User: A glutamate on a helix of this bacterial MarR family transcriptional regulator sits against a loop of a designed nanobody. How do the two proteins meet there?

The target sequence is: MDHVDRIQQQWRRERPDVDSSPQRVFGRLHRLAQALTAELVAVYEQFGLSEPEFDLLAALRRSGEADGIQPADLARSTMVTTGGLTKRLDRLEERGLVQRTRPGDGDGRAKLVRLTPEGRTLIDEAFTAHMANEARLLATLPRRDADALERILRTWLADFEDQRT

The starting nanobody is: QVQLVESGGGMVQPGGSLRLSCAASGFTFEMYIMSWVRRAPGKGPEWVSTIFASGQLIYYADSVKGRFTISRDNAKNTLYLQMNSLKPEDTALYYCARTKYIERGKFRFEYWGQGTQVTVSS

A model of the two together, with the target as the first chain:
Amino acid sequence: MDHVDRIQQQWRRERPDVDSSPQRVFGRLHRLAQALTAELVAVYEQFGLSEPEFDLLAALRRSGEADGIQPADLARSTMVTTGGLTKRLDRLEERGLVQRTRPGDGDGRAKLVRLTPEGRTLIDEAFTAHMANEARLLATLPRRDADALERILRTWLADFEDQRT
Amino acid sequence: QVQLVESGGGMVQPGGSLRLSCAASGFTFEMYIMSWVRRAPGKGPEWVSTIFASGQLIYYADSVKGRFTISRDNAKNTLYLQMNSLKPEDTALYYCARTKYIERGKFRFEYWGQGTQVTVSS
């Protein structure tokens, strides 16, 4: 019996007129997401990075664009970070981890955002540690369960990503 | 429980060499930034060197550049400090420290070992 089971027992007593069984999924999903996020954030912080900072640097790193990408493309390519891009880029540039430069012709529309050499080295170190941590966390599941979970999450998440498209 | 156990200290003549080791346990060593910090008699802690989790990013204090080499073996959960061309000024208690990176040139040390004594004298 876990915490969500105990909460559901309370609701069955106090509001027997309401079916609370969906909580068996949503309660656990919320608690698991919280716990896993805490585990990931702890690793980012060892490298002096907040979750949004890691997310932005990682997006830049995996873009493969040494000369940089437009901020709008960066915003679309993050894993979880939304909003506040300009302020976050200001902080990262102040720290010497990214640089904003104009394209040669001065299009006026966009400065490109790129990693500095220091930023690239830092995100490579952080990413290596991050993936070791995720591998450790995922290894607590049998492979078949991890595969099933991926299929379920992919299907469910698609409904929400279609709305954004 | 985080444990850091330093070893390899001793007495050595000026110009000599020593290799320090730090055995780590109670955490996933390969995910953490590690440092050596030393404390000379009557003085506060002095940062010596830092190595990032993969071993690719390394920093040294100016006083030890070119003489000391930090390294790590993530398979053995061990941090090393190779100290060459030792000087009397290197005499100190040397600590292994689990480290957070704040920004370039700025680190915070979370956990420390008990230290290993290095004495450089004739």
């Amino acid at each position: 019996m876990d915490h969500v089971d105990r909460i559901q027992q309370q609701w069955r007593r106090e509001r027997p007129d309401v079916d609370s069984s969906p909580q068996r999924v949503f309660g656990r999903l919320h608690r698991l997401a919280q716990a896993l996020t805490a585990e990931l954030v702890a690793v980012y912080e060892q490298f002096g990075l907040s979750e949004p900072e890691f997310d932005l640097l990682a997006a830049l790193r995996r873009s493969g664009e040494a000369d940089g990408i437009q901020p709008a493309d960066l915003a679309r390519s993050t894993m979880v970070t939304t909003g506040g891009l300009t302020k976050r880029l200001d902080r990262l540039e102040e720290r010497g981890l990214v640089q904003r430069t104009r394209p040669g012709d001065g299009d006026g529309r966009a400065k490109l955002v790129r990693l500095t050499p220091e930023g690239r080295t830092l995100i490579d170190e952080a990413f290596t540690a991050h993936m070791a941590n995720e591998a450790r966390l995922l290894a607590t599941l049998p492979r078949r369960d991890a595969d099933a979970l991926e299929r379920i999450l992919r299907t469910w998440l698609a409904d929400f990503e279609d709305q954004r498209t | 429980q985080v444990q850091l156990v330093e070893s390899g200290g001793g007495m050595v003549q000026p110009g000599g060499s020593l290799r320090l080791s730090c055995a780590a346990s109670g955490f996933t060593f390969e995910m953490y930034i590690m440092s050596w910090v030393r404390r000379a008699p009557g003085k506060g802690p002095e940062w010596v060197s830092t190595i990032f989790a993969s071993g690719q990013l390394i920093y040294y204090a100016d006083s030890v550049k070119g003489r000391f080499t930090i390294s790590r073996d993530n398979a053995k959960n061990t941090l090393y400090l190779q100290m060459n061309s030792l000087k009397p000024e290197d005499t100190a208690l040397y600590y292994c420290a689990r480290t957070k990176y704040i920004e370039r040139g700025k680190f915070r040390f979370e956990y420390w070992g008990q230290g290993t004594q290095v004495t450089v004298s004739s």

Expert: Structures and outcomes here are computed rather than measured, with each effect drawn from a comparison of predicted interfaces. Numbering runs sequentially along each chain, not by an antibody scheme.

That glutamate is the target's Glu125. It hydrogen-bonds to the binder's CDR2 loop, through the backbone of Ala53, Ser54, Gln56 and Leu57 and the side chain of Ser54. Nearby, the target's Phe47 rests against the binder's Ile33, Phe52 and Tyr101. In CDR3, Tyr101 also pairs its backbone with that of the target's Gln46 and Gly48, while Arg104 forms a salt bridge with the target's Glu118. Each step is compared with the parent, meaning the best design so far.

User: What happens on changing the binder's isoleucine 102 to leucine?

Expert: The variant ranks about level with the parent and is not kept. Ile102, in CDR3, makes a backbone hydrogen bond to the target's Arg95, whereas leucine only grazes Arg95 and Gly48. That bond apparently contributes little.

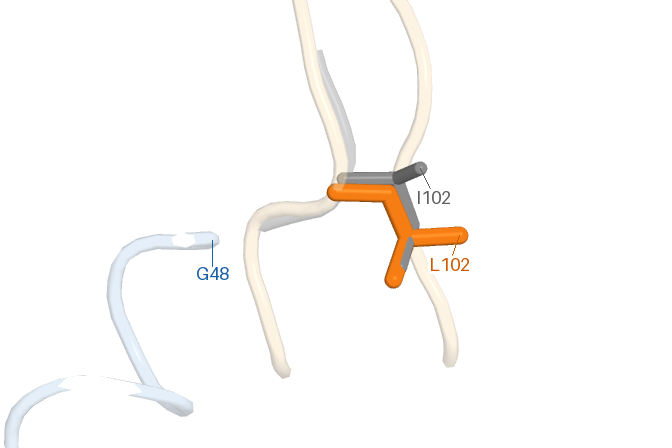
Isoleucine 102 to leucine beside the target's Gly48, with the old side chain gray, the new one orange and the target blue. Dashes in these pictures mark polar contacts in a single prediction; the text counts only contacts that most of the models share.

User: How about alanine 53 to arginine together with tyrosine 101 to tryptophan?

Expert: This pair is computed to be unfavorable, so the parent stays. Ala53 has its backbone bond to the target's Glu125. Tyr101, besides its backbone pairing, lies against the target's Phe47 and Leu122 and hydrogen-bonds to Glu118. The variant cannot be placed reliably. Both replacements are larger, and tryptophan lacks the hydroxyl, but neither change can be blamed alone.

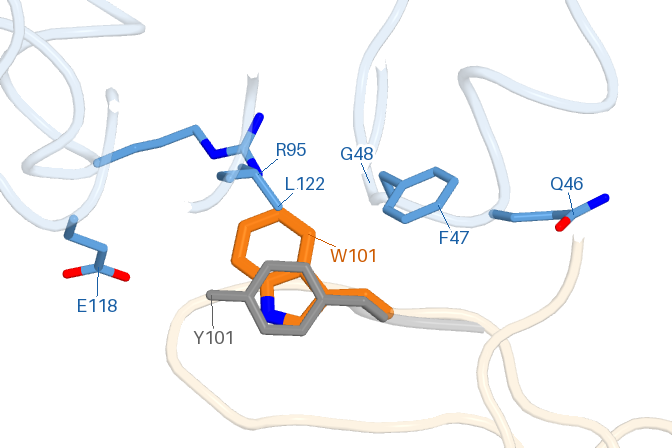
Tyrosine 101 to tryptophan, overlaid on the parent's pose, with the target's Gln46, Phe47, Glu118 and Leu122.

User: And alanine 53 to aspartate with serine 54 to aspartate?

Expert: It ranks worse and is dropped. Both original residues hydrogen-bond to the target's Glu125, while the position of the aspartates is uncertain. Two negative charges near the target's Asp124 and Glu125 would plausibly be repelled, though this step does not separate their effects.

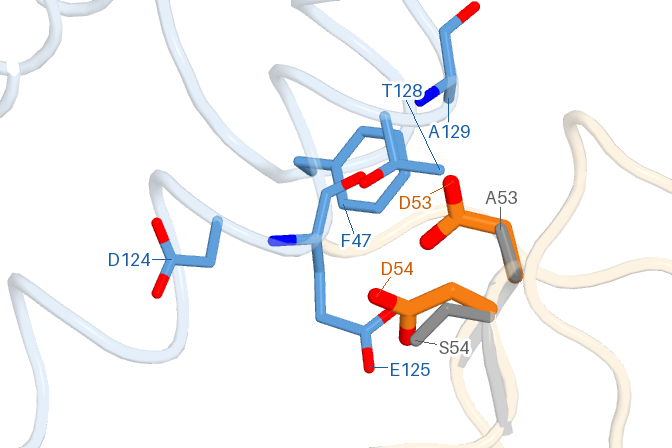
Alanine 53 to aspartate and serine 54 to aspartate, overlaid on the parent's pose, near the target's Asp124 and Glu125.

User: What does alanine 53 to valine do?

Expert: It ranks far better and becomes the parent. Valine keeps alanine's backbone bond to the target's Glu125 and adds packing against Phe47, Glu125, Thr128 and Ala129. Its compact, branched side chain probably fills a space that alanine's methyl leaves open. The binder's Leu57 loses its backbone bond to that glutamate, a cost the new packing seems to outweigh.

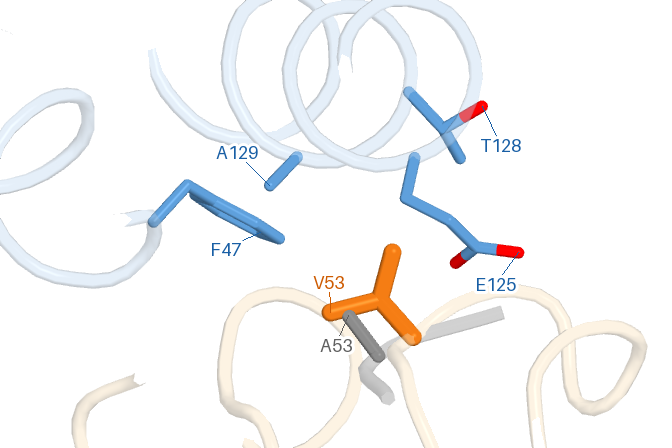
Alanine 53 to valine among the target's Phe47, Glu125, Thr128 and Ala129.

User: In the same loop, what about leucine 57 to isoleucine?

Expert: The change is computed to be unfavorable, and leucine stays. Both isomers lie against the target's Thr121 and Glu125, so the contacts do not explain the difference. Branching closer to the backbone may suit this loop less well.

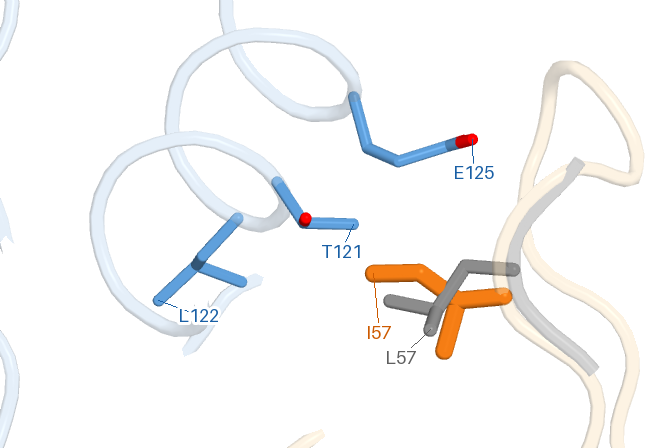
Leucine 57 to isoleucine beside the target's Thr121, Leu122 and Glu125.

User: Suppose we change methionine 31 to tyrosine and phenylalanine 52 to lysine?

Expert: That variant ranks far worse and is set aside. In the parent, Met31 of CDR1 touches the target's Ala132 and Asn133, and Phe52 sits against the target's Phe47 and Glu125. No dependable arrangement emerges for the replacements. Trading a flexible chain for a bulky ring could hurt, as could putting a charge where a ring packs.

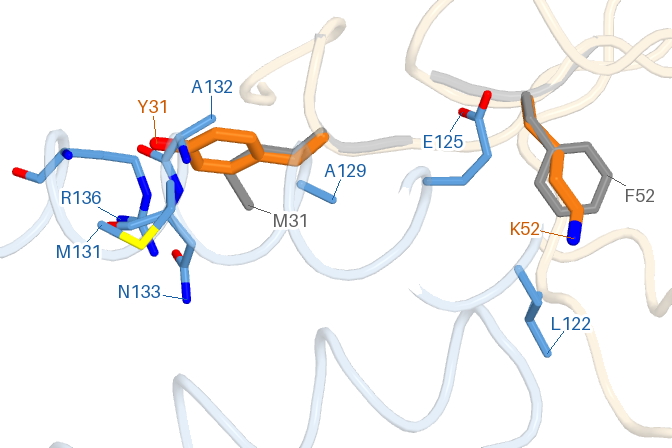
Methionine 31 to tyrosine and phenylalanine 52 to lysine, overlaid on the parent's pose, with the target's Glu125, Ala132 and Asn133.

User: What comes of methionine 31 to isoleucine with tyrosine 101 to proline?

Expert: Together they are computed to be strongly unfavorable, leaving the parent in place. The variant's geometry is too uncertain to assign contacts. Proline is a reasonable suspect: it lacks both the backbone NH available for pairing with the target's Gln46 to Gly48 stretch and the aromatic ring that meets Phe47 and Leu122. Still, the binder's Met31 changes too, so this step alone cannot settle it.

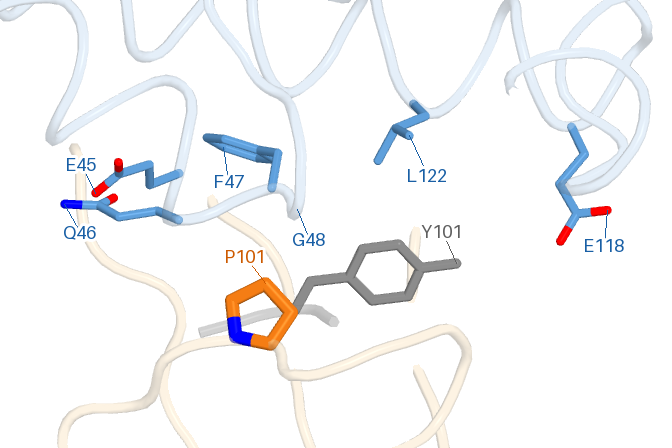
Tyrosine 101 to proline with the target's Gln46, Phe47, Gly48 and Leu122.

User: How does valine 53 to tyrosine fare?

Expert: It ranks far worse, so valine remains. Valine nestles among the target's Phe47, Glu125, Thr128 and Ala129, whereas tyrosine has no trustworthy placement. The likely reading is that this space is too small for a phenol ring.

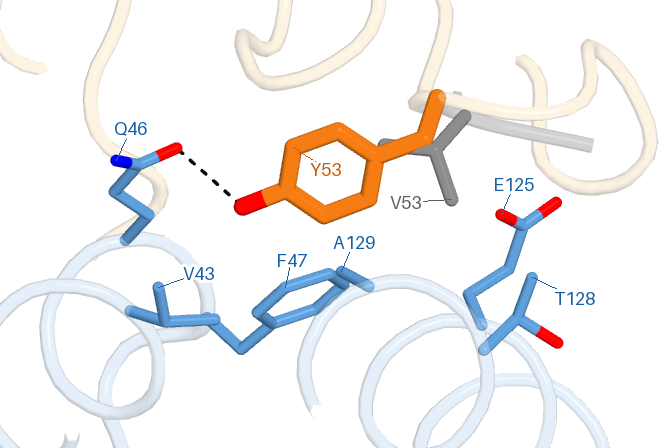
Valine 53 to tyrosine near the target's Phe47, Glu125, Thr128 and Ala129.

User: And phenylalanine 52 to arginine?

Expert: This is computed to be strongly unfavorable and is not carried forward. Phenylalanine contacts the target's Phe47 and Glu125, and with arginine the prediction gives no clear binding mode. A positive charge might look attractive beside a glutamate, but the result suggests that nonpolar ring packing matters more here. That also fits the earlier pair containing lysine.

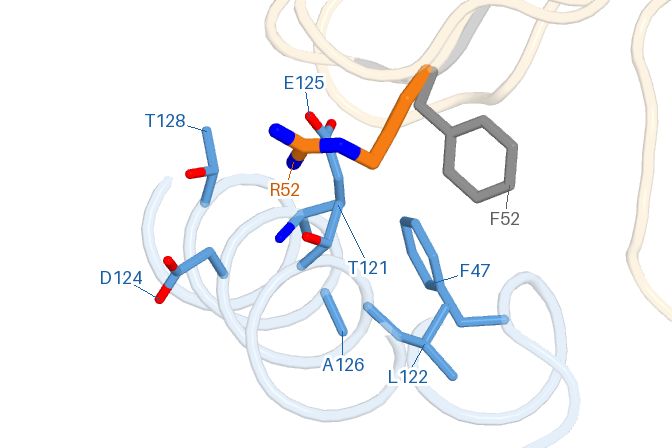
Phenylalanine 52 to arginine, overlaid on the parent's pose, with the target's Phe47, Leu122 and Glu125.

User: What about serine 54 to isoleucine along with glutamine 56 to lysine?

Expert: The pair ranks better, and both changes enter the parent. Ile54 gives up serine's side-chain hydrogen bond to the target's Glu125, keeps the backbone one, and packs against Glu125 and Thr128. Gln56 by now only brushes that glutamate, but Lys56 lies along it, bonds to it through the backbone and forms a salt bridge with the target's Asp124.

Elsewhere, the binder's Gly55 and Leu57 gain backbone bonds to the same glutamate, and Leu57 reaches the target's Leu122, while Val53 loses touch with the target's Thr128. Added packing and complementary charge may both help, and neither change is tested alone.

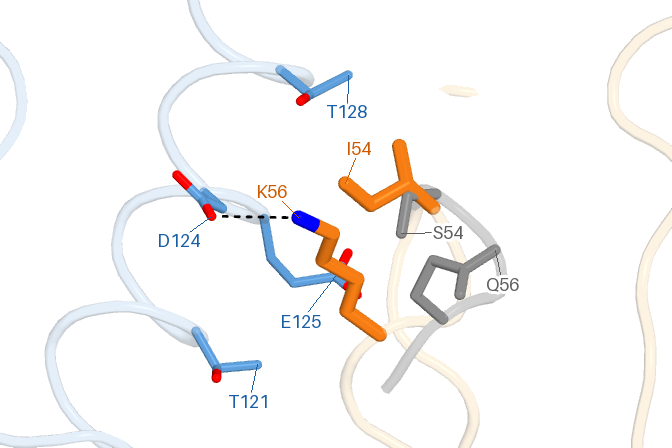
Serine 54 to isoleucine and glutamine 56 to lysine with the target's Thr121, Asp124, Glu125 and Thr128.

User: Over in CDR3, what does arginine 104 to lysine do?

Expert: It is computed to be neutral, so arginine stays. In this parent, Arg104 only skims the target's Arg95 and Glu118, and lysine likewise just reaches Glu118. Keeping a positive charge at so light a contact probably disturbs little.

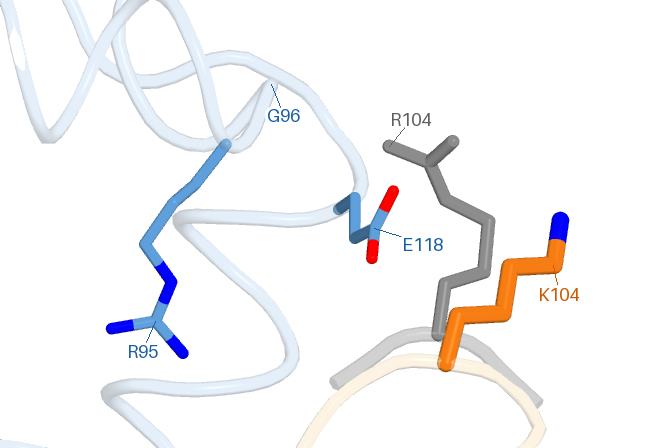
Arginine 104 to lysine near the target's Arg95, Gly96 and Glu118.

User: How does isoleucine 102 to leucine behave in the present parent?

Expert: Again the ranking hardly moves, and the parent is unchanged. Either side chain makes only glancing contact with the target's Gly48 and Arg95, which suggests that the target scarcely distinguishes them.

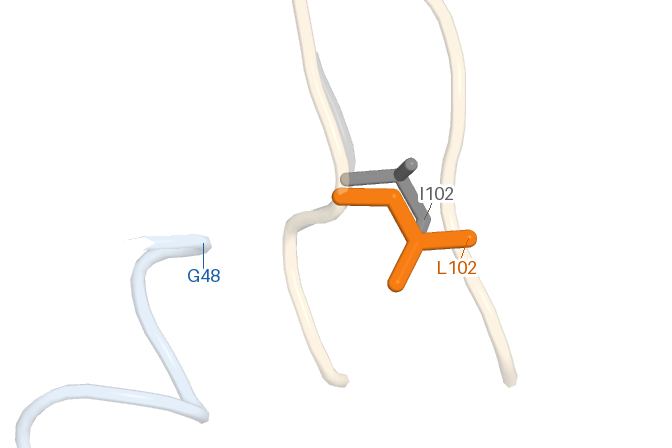
Isoleucine 102 to leucine next to the target's Gly48.

User: What about lysine 100 to histidine?

Expert: That change is computed to be favorable and joins the parent. Both residues rest against the target's Gln46, so the visible difference lies in CDR1. There the binder's Met31 and Ile33 gain backbone hydrogen bonds to that glutamine, and Ile33 also packs against it. The shorter, stiffer histidine may help settle the glutamine where CDR1 can reach it.

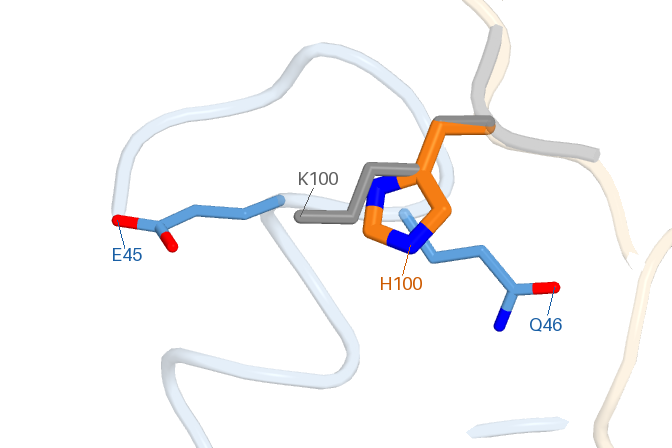
Lysine 100 to histidine beside the target's Glu45 and Gln46.

User: And methionine 31 to isoleucine by itself?

Expert: It ranks about the same, so methionine is retained. Isoleucine preserves the backbone bond to the target's Gln46 and the packing with Ala132 and Asn133, and adds contact with Val43 to no clear benefit. This tolerance points to proline as the trouble in the earlier pair, although the parent has since changed.

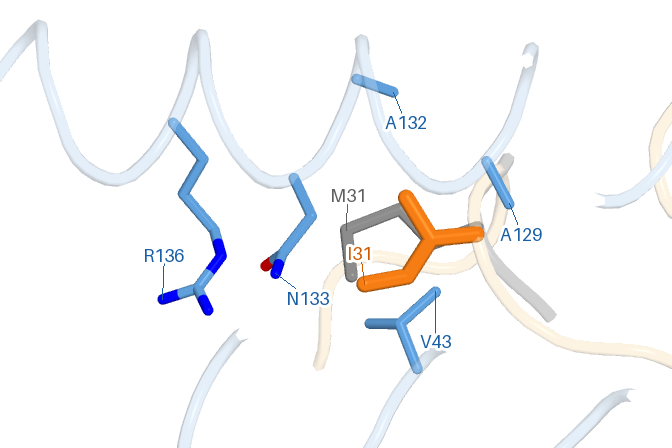
Methionine 31 to isoleucine with the target's Val43, Ala132 and Asn133.

User: Next door, what follows from tyrosine 32 to glutamine?

Expert: The computed effect is negligible, and tyrosine stays. Its packing against the target's Gln46 gives way to a hydrogen bond with the same residue. One kind of contact seems to make up for the other.

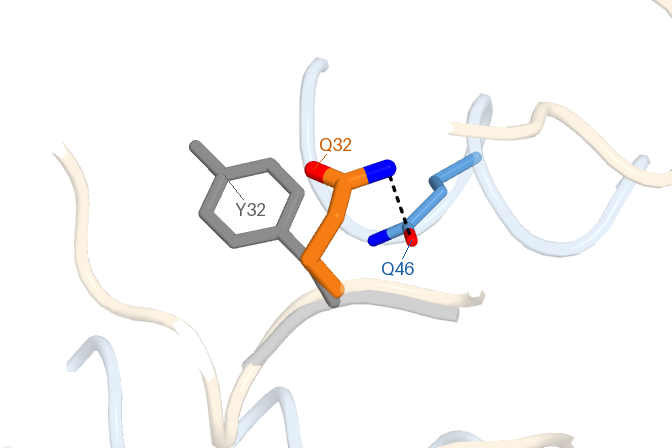
Tyrosine 32 to glutamine beside the target's Gln46.

User: How about valine 53 to asparagine?

Expert: Asparagine ranks worse and is not adopted. It keeps the contact with the target's Phe47 and the backbone bond to Glu125, and even adds a hydrogen bond to that glutamate's backbone. However, valine's packing against the target's Glu125 and Ala129 disappears. A polar amide is costly to remove from water, and the extra bond probably fails to repay that cost and the lost packing.

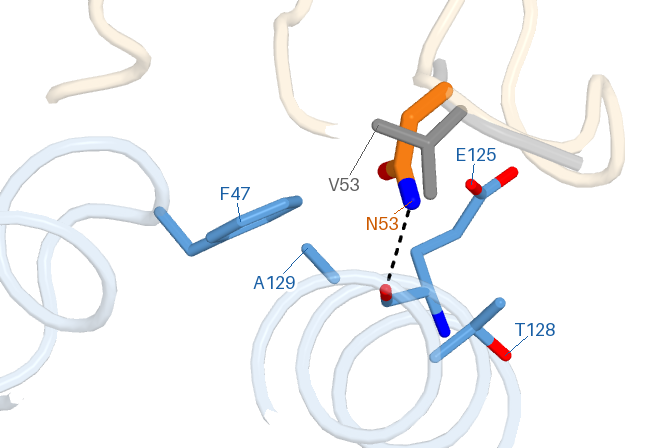
Valine 53 to asparagine among the target's Phe47, Glu125, Thr128 and Ala129.

User: What happens with threonine 99 to leucine?

Expert: This step is computed to be strongly unfavorable, so threonine remains. Thr99, in CDR3, hardly reaches the target's Gln46, whereas leucine packs against it. Meanwhile, the binder's His100 loses its packing with that glutamine, and Tyr101 loses its backbone bond to it. The binder's Met31 also shifts from the target's Ala132 to Ala129, and Ile54 and Tyr101 pick up contacts with the target's Asp124 and Glu45, respectively. The larger side chain seems to displace interactions worth more than those it brings.

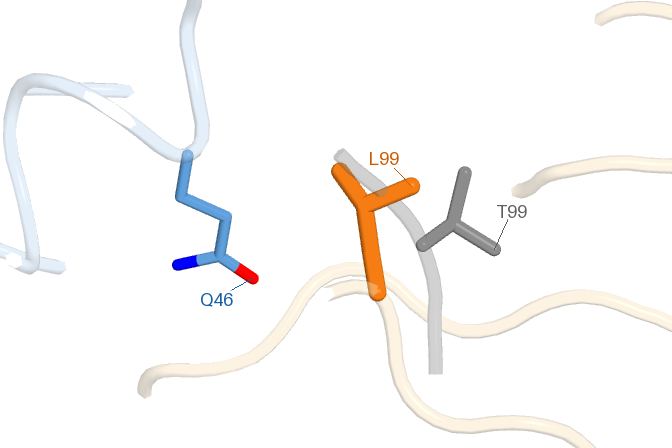
Threonine 99 to leucine beside the target's Gln46.

User: Which design comes out best overall?

Expert: The one combining alanine 53 to valine, serine 54 to isoleucine, glutamine 56 to lysine and lysine 100 to histidine. It ranks far better than the start and its interface is predicted with confidence, though whether it really binds is unknown.

Its sequence is: QVQLVESGGGMVQPGGSLRLSCAASGFTFEMYIMSWVRRAPGKGPEWVSTIFVIGKLIYYADSVKGRFTISRDNAKNTLYLQMNSLKPEDTALYYCARTHYIERGKFRFEYWGQGTQVTVSS

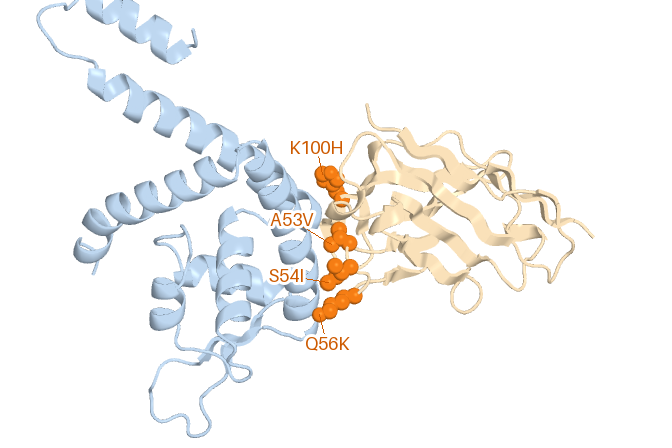
The whole final complex, with the target pale blue, the binder pale orange and the side chains that differ from the start as orange spheres.

User: So what does this target want from a binder?

Expert: The predictions favor a CDR2 backbone that hydrogen-bonds to the target's Glu125, supported by nonpolar side chains: phenylalanine at binder position 52, compact valine at 53 and leucine at 57. Isoleucine at 54 and lysine at 56 are favored as a pair, offering packing and a positive charge facing the target's Asp124.

Around the target's Gln46 and Phe47, they favor histidine at binder position 100, alongside the backbone bonds and packing of Ile33 and Tyr101. Binder positions 31, 32, 102 and 104 tolerate the single changes tried.

They disfavor arginine at 52, a bulky or polar residue at 53, isoleucine at 57 and leucine in place of the small threonine at 99. Acidic residues at 53 and 54 and replacements for Tyr101 also look risky, though that evidence comes only from paired changes.